User: The target is an HPr family phosphocarrier protein from a Planctomycetota bacterium, and the binder is a nanobody, numbered sequentially.

Target: MPVATGSDSLEMNNSNHIPTEPSLVRREVLVKNANGLHLLPCSLIARTVKEFDGTVKLFRGSQSANAKSIMDVIQLGAVCGTELVIEVEGHGASELMDRLEQLFADEFMTDR

Starting binder: EVQLVESGGGLVQAGGSLRLSCVASGIIDSDGLMAWYRQPPGNERDWVATIEGSKTKYADSVKGRFTVSRDNAKNTLYLQMNSLEPEDTATYYCWDYDEDIWGQGTLVTVSS

Computed backbone of the complex, before any changes:
Amino acid sequence: MPVATGSDSLEMNNSNHIPTEPSLVRREVLVKNANGLHLLPCSLIARTVKEFDGTVKLFRGSQSANAKSIMDVIQLGAVCGTELVIEVEGHGASELMDRLEQLFADEFMTDR
Amino acid sequence: EVQLVESGGGLVQAGGSLRLSCVASGIIDSDGLMAWYRQPPGNERDWVATIEGSKTKYADSVKGRFTVSRDNAKNTLYLQMNSLEPEDTATYYCWDYDEDIWGQGTLVTVSS
Repeated sequence: MPVATGSDSLEMNNSNHIPTEPSLVRREVLVKNANGLHLLPCSLIARTVKEFDGTVKLFRGSQSANAKSIMDVIQLGAVCGTELVIEVEGHGASELMDRLEQLFADEFMTDR
Repeated sequence: EVQLVESGGGLVQAGGSLRLSCVASGIIDSDGLMAWYRQPPGNERDWVATIEGSKTKYADSVKGRFTVSRDNAKNTLYLQMNSLEPEDTATYYCWDYDEDIWGQGTLVTVSS
């Protein structure tokens, strides 16, 4: 068996020694829908992250947006073909990231 | 139950002006996010303008020509359209984020 002793699992089981820092997950996504991140995709993102107890940010290069703010996300100007980085910090970050990746993959289920 | 009704569309010569109204029947958040979209004949619905509280944003194609505003005493969203161009020909829809509802639309035809 590899030397990977399940230390990740054991570290979780040894919670007394685990840092108290929140989970942070980052993923790259591609804007694939023809009209880009206009108001409706931005609203779907905001609805998806609305109840998440943590932070969700989208990055276009050095420009960042709070994903809970529709107006911030629109300001990114992300057209079709734009690569973004999603950053989710908080409890349940991995699960929320999976949902967000699916939104981009499904092209936000737009009216088209 | 909230409904949105657009009005003010019609036939206008290029360079002319129109003001569209969107009257909400029911309770809506007076500081909530509302928007105007338009659908050119045979094309996709395109974002035009957004208002949230005192903040406004515009599509590049209408900046400087269109103004979105709101009269909360009348539960009415407005779109002032100046310097109209034939490319502005479309059915114009208002949208409310909180209720996720659309109006039935009002047709604007700009002739050259």

How does it sit?

Reply: It has no reliable placement on the target. All structures and outcomes here are computed predictions, not measurements. Each trial mutates the binder's best design so far and is compared with it.

User: Glu52, in CDR2, has no dependable contacts. Does E52N hurt or help?

Reply: It hurts predicted binding. Neither design docks convincingly, so contacts cannot explain why.

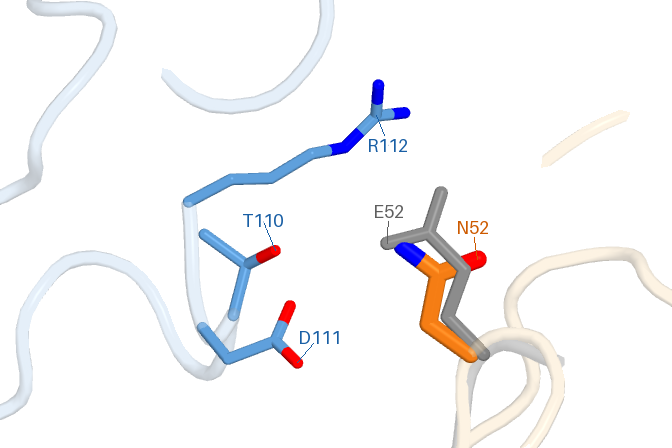
E52N near target Thr110, Asp111 and Arg112, with the old binder laid onto the new pose (old side chain gray, new orange, target blue). Only one of the repeated predictions is pictured each time, with dashes for its possible hydrogen bonds; the description keeps to bonds found in a majority of the models.

User: Lys57 in CDR2 and Tyr97 in CDR3 have no established partners. Does K57A/Y97E qualify as an improvement?

Reply: It qualifies; predicted binding goes up, and both mutations carry forward. Ala57 rests against target Met71. Glu97 packs against target Ser43 and Ile70, hydrogen-bonds to Ser43, and holds Arg47 through a salt bridge and a backbone hydrogen bond. Charge pairing plausibly anchors the loop, though this trial cannot separate the mutations.

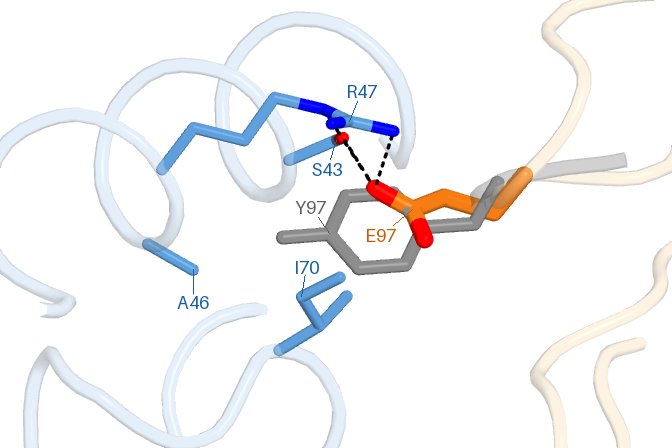
Y97E beside target Ser43, Ala46, Arg47 and Ile70.

User: Glu52 now lies against target Met71. Up, down or flat for E52L?

Reply: Down, sharply, in the prediction, with no credible pose left. Leucine might seem suited to methionine, but both replacements tried here do worse, suggesting that glutamate's charge or reach matters.

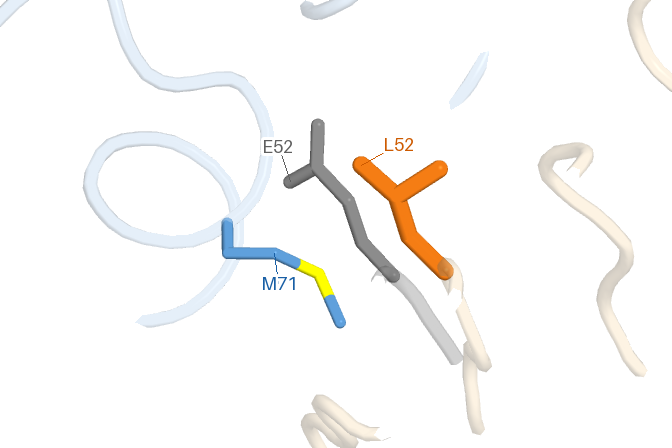
E52L beside target Met71.

User: Thr56, in CDR2, grazes target Met71 and Gln75. Does T56Y make the association less stable?

Reply: No, modelled stability is about the same, so Thr56 stays. Tyrosine only brushes Met71, probably too peripheral to matter.

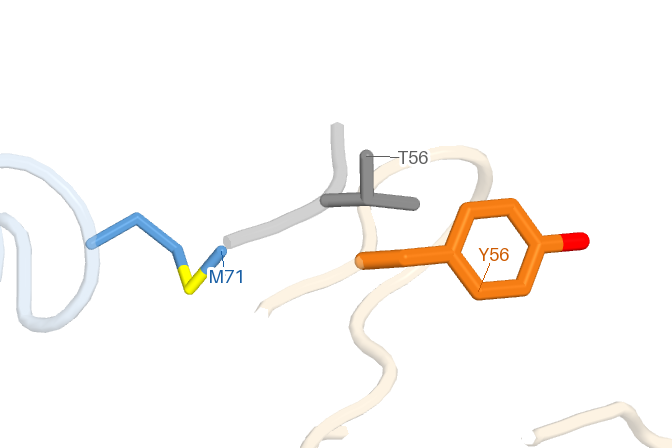
T56Y beside target Met71.

User: Leu33, in CDR1, nestles against target Leu39 and Ile70. Tell me plainly whether L33R helps or harms.

Reply: It harms predicted binding badly, and the placement becomes uncertain. A long, charged side chain probably fits poorly against these hydrophobic residues.

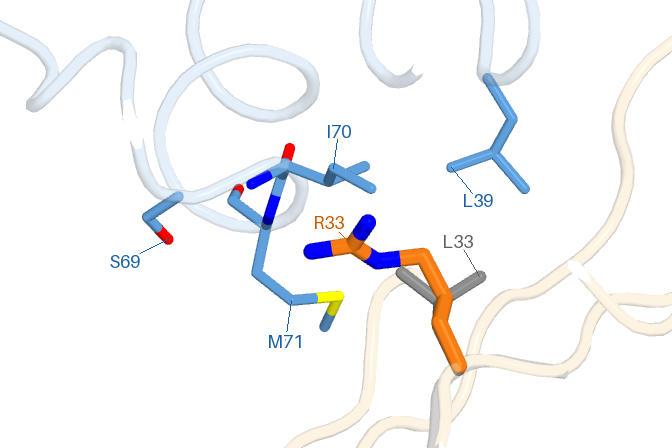
L33R near target Leu39, Ser69, Ile70 and Met71, with the variant laid onto the earlier design's pose.

User: Glu97 engages target Ser43, Arg47 and Ile70. What's the verdict on E97R?

Reply: Unfavorable, with weaker predicted binding and no trustworthy pose. Reversing the charge likely turns attraction to Arg47 into repulsion.

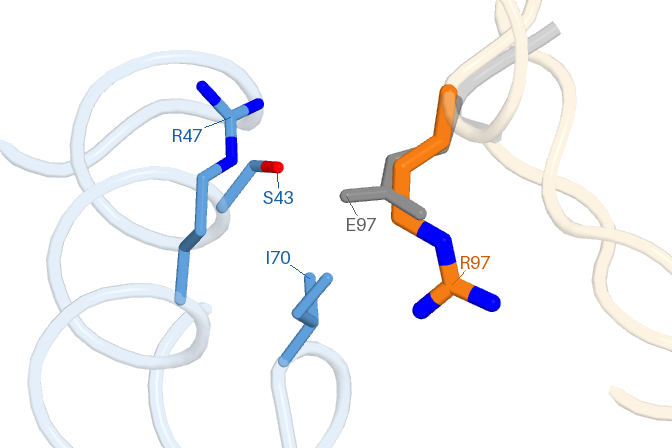
E97R beside target Ser43, Arg47 and Ile70.

User: Ala35, in CDR1, lightly touches target Leu39. Does A35M hurt or help?

Reply: It hurts greatly in the model, which no longer settles on a pose. There may be room for only a small side chain here.

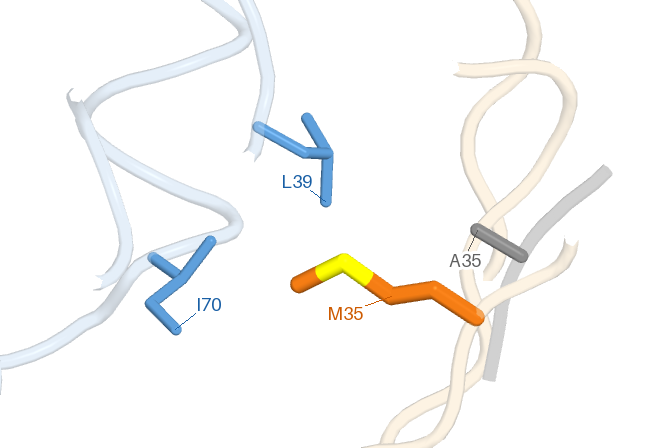
A35M beside target Leu39 and Ile70.

User: Ala57 contacts target Met71, while Glu97 meets Ser43, Arg47 and Ile70. Does A57F/E97F count as an improvement?

Reply: It doesn't; predicted binding goes down, and the docking becomes unreliable. Phenylalanine cannot form the salt bridge, a plausible cause, although bulk at 57 may contribute.

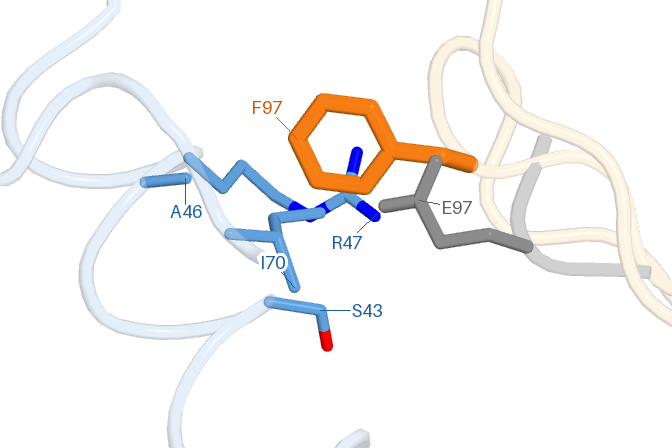
E97F beside target Ser43, Ala46, Arg47 and Ile70.

User: Asp100, in CDR3, makes no lasting target contact. Up, down or flat for D100W?

Reply: Up, by a large predicted margin, and it carries forward. Trp100 spreads over target Leu40, Ser43, Leu44 and Arg47, while the binder's framework Tyr37 gains packing against Leu40. The broad ring probably covers hydrophobic helix surface that aspartate leaves unused.

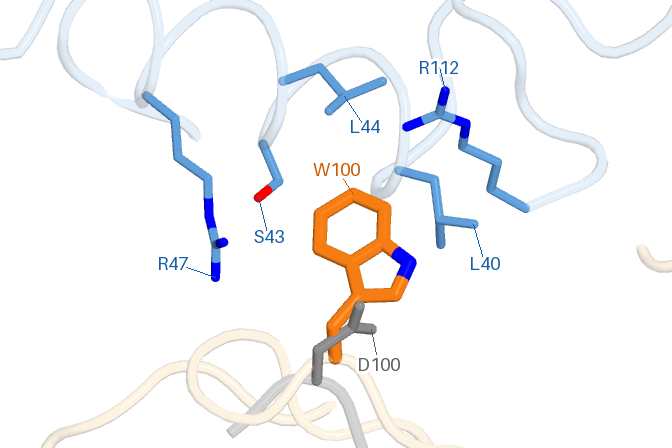
D100W beside target Leu40, Ser43, Leu44, Arg47 and Arg112.

User: Thr50, in CDR2, sits against target Leu39 and Met71. Does T50V make the association less stable?

Reply: No, it is predicted to become much more stable, so Val50 is kept. It touches the same partners; binder Trp47 gains contact with target His38, and binder Leu33 leaves Leu39. Swapping a hydroxyl for a methyl preserves the shape and likely suits these nonpolar neighbors better.

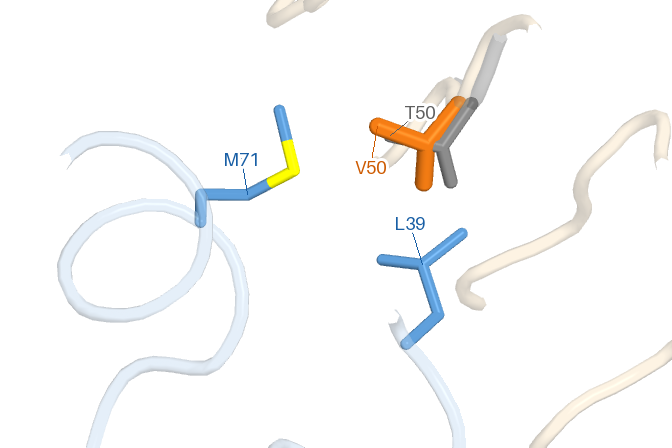
T50V beside target Leu39 and Met71.

User: In CDR3, Trp95 packs against target Leu39 and Leu40, and Asp98's backbone hydrogen-bonds to Arg47. Does W95N/D98P help or harm?

Reply: It harms predicted binding severely. Neither new residue keeps a steady contact, and binder Tyr37 loses its hold on target His38 and the Leu39 backbone. New links from binder Arg45 and Asp46 to target Arg112 don't compensate. Losing the ring, constraining the loop with proline, or both could be responsible.

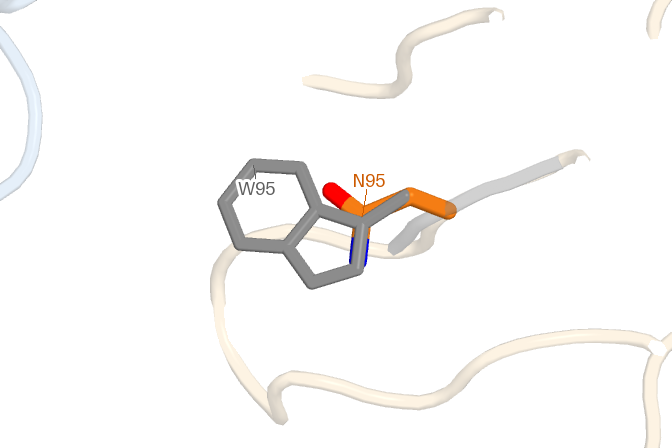
W95N, with the old binder laid onto the new pose and no target residue close enough to draw.

User: What's the verdict on D98N alone, given Asp98's backbone bond to target Arg47?

Reply: Neutral. Predicted binding is essentially unchanged, so Asp98 stays. Asn98 keeps that bond, and binder Arg45 adds a backbone hydrogen bond to target Asn35. The charge at 98 seems dispensable, perhaps because the contact uses the main chain.

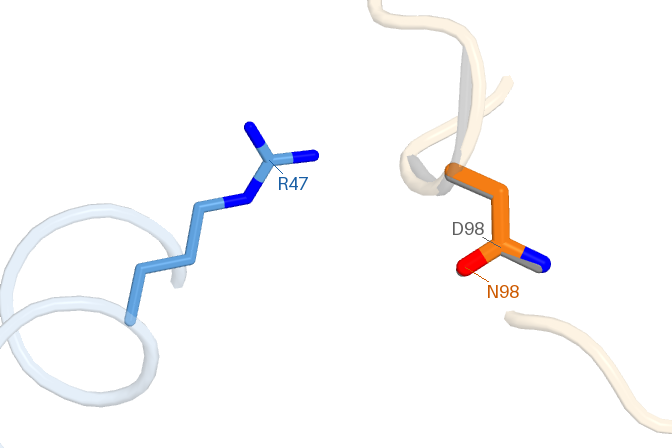
D98N beside target Arg47.

User: Ala57 now only skims target Met71, Ile74 and Gln75. Does A57L hurt or help?

Reply: Neither, in the prediction, so Ala57 remains. Leucine packs against Met71 and Gln75, but binder Tyr37 loses its hydrogen bond to the target's Leu40 backbone. The gain and loss may cancel.

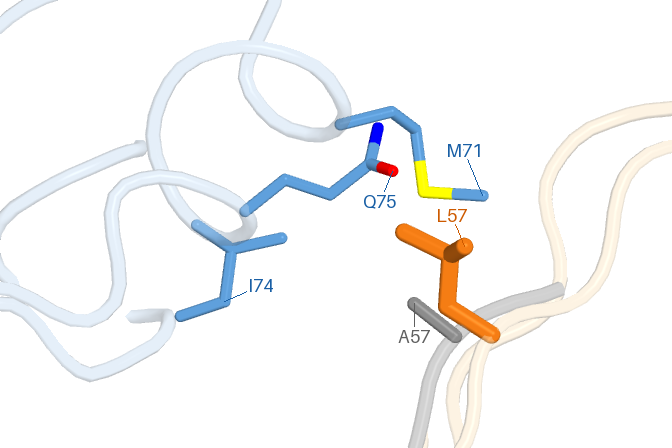
A57L beside target Met71, Ile74 and Gln75.

User: Leu33 touches target Ile70, and Trp100 covers Leu40, Ser43, Leu44 and Arg47. Does L33Q/W100Y qualify as an improvement?

Reply: It doesn't; predicted binding falls steeply, leaving no dependable pose. Glutamine is more polar and tyrosine's ring smaller, so either could weaken hydrophobic packing.

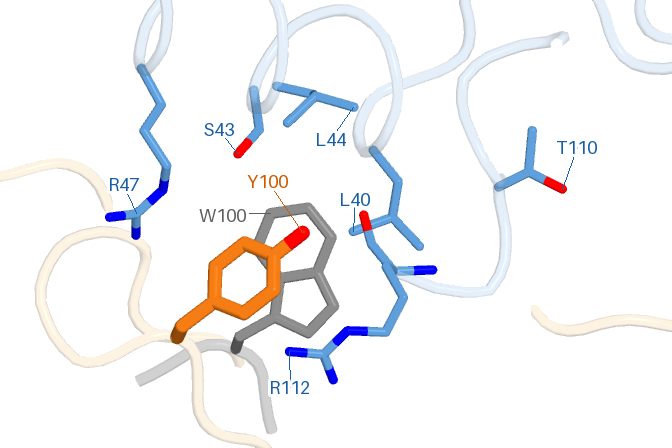
W100Y beside target Leu40, Ser43, Leu44, Arg47, Thr110 and Arg112.

User: Glu97 still bonds to target Ser43 and Arg47 and touches Ile70. Up, down or flat for E97L?

Reply: Far down, as modelled. Leu97 touches target Leu39 and keeps the backbone bond to Arg47, but the salt bridge and Ser43 hydrogen bond disappear. Binder Tyr37 also loses its hold on target His38 and the Leu40 backbone. Together with E97R, this suggests the carboxylate is what counts.

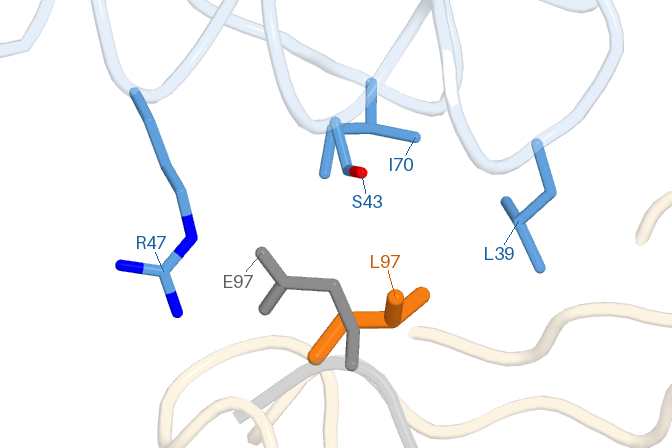
E97L beside target Leu39, Ser43, Arg47 and Ile70.

User: Ala57 brushes target Met71, Ile74 and Gln75, while Trp95 leans on Leu39 and Leu40. Does A57T/W95Y make the association less stable?

Reply: Yes, much less stable in the prediction. Thr57 contacts Met71 and Tyr95 retains both leucines, yet binder Tyr37 stops packing against target His38, Asp98 loses its Arg47 bond, and Trp100 leaves Leu40. Tryptophan may brace its neighbors, though Thr57 could share the blame.

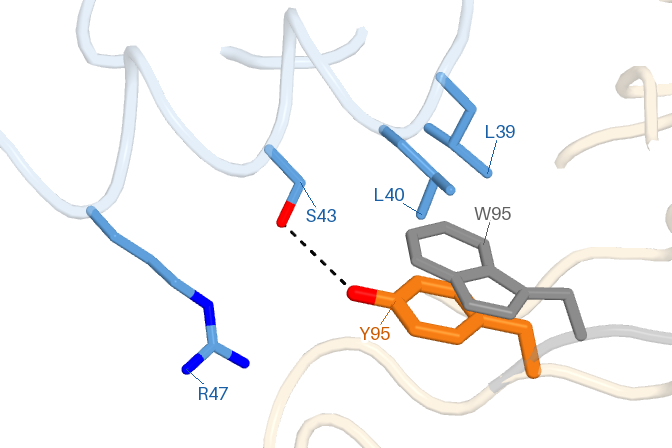
W95Y beside target Leu39, Leu40, Ser43 and Arg47.

User: Which design is best overall?

Reply: The one carrying T50V/K57A/Y97E/D100W, with a confidently modelled interface and far better predicted binding than the start.

Its sequence: EVQLVESGGGLVQAGGSLRLSCVASGIIDSDGLMAWYRQPPGNERDWVAVIEGSKTAYADSVKGRFTVSRDNAKNTLYLQMNSLEPEDTATYYCWDEDEWIWGQGTLVTVSS

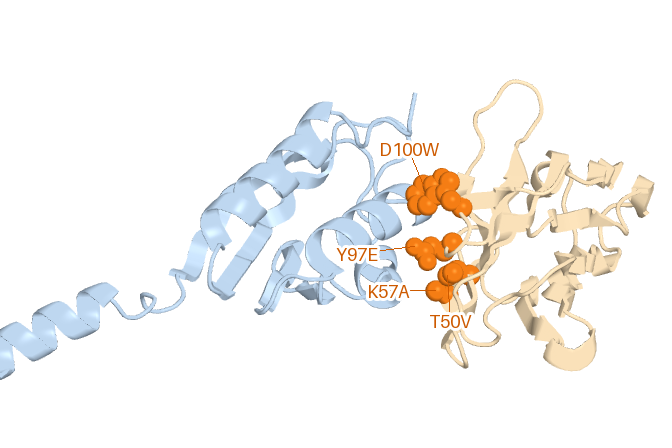
The final complex, with the target pale blue, the binder pale orange and the mutated side chains as orange spheres.

User: What does this target want from a binder?

Reply: The predictions favor hydrophobic cover for its helices, anchored by polar bonds. Binder Trp95, Trp100 and Trp102 surround target Leu40, with Trp100 reaching Leu44. Val50 and Trp47 meet target Leu39, Leu33 meets Ile70, and Glu52 rests against Met71. Binder Glu97 pairs with target Arg47 and Ser43, while Tyr37 hydrogen-bonds to His38 and the backbone of Leu39 and Leu40.

They favor keeping glutamate at 52 and 97, a small residue at 35, nonpolar side chains at 33 and 50, and tryptophan at 100. Tryptophan also looks preferable at 95, though it is only replaced alongside other mutations. Tyr56, Leu57 and Asn98 are tolerated without gain. The models argue against arginine at 33, added bulk at 35, and changes that disturb the bonds made by Glu97 or Tyr37.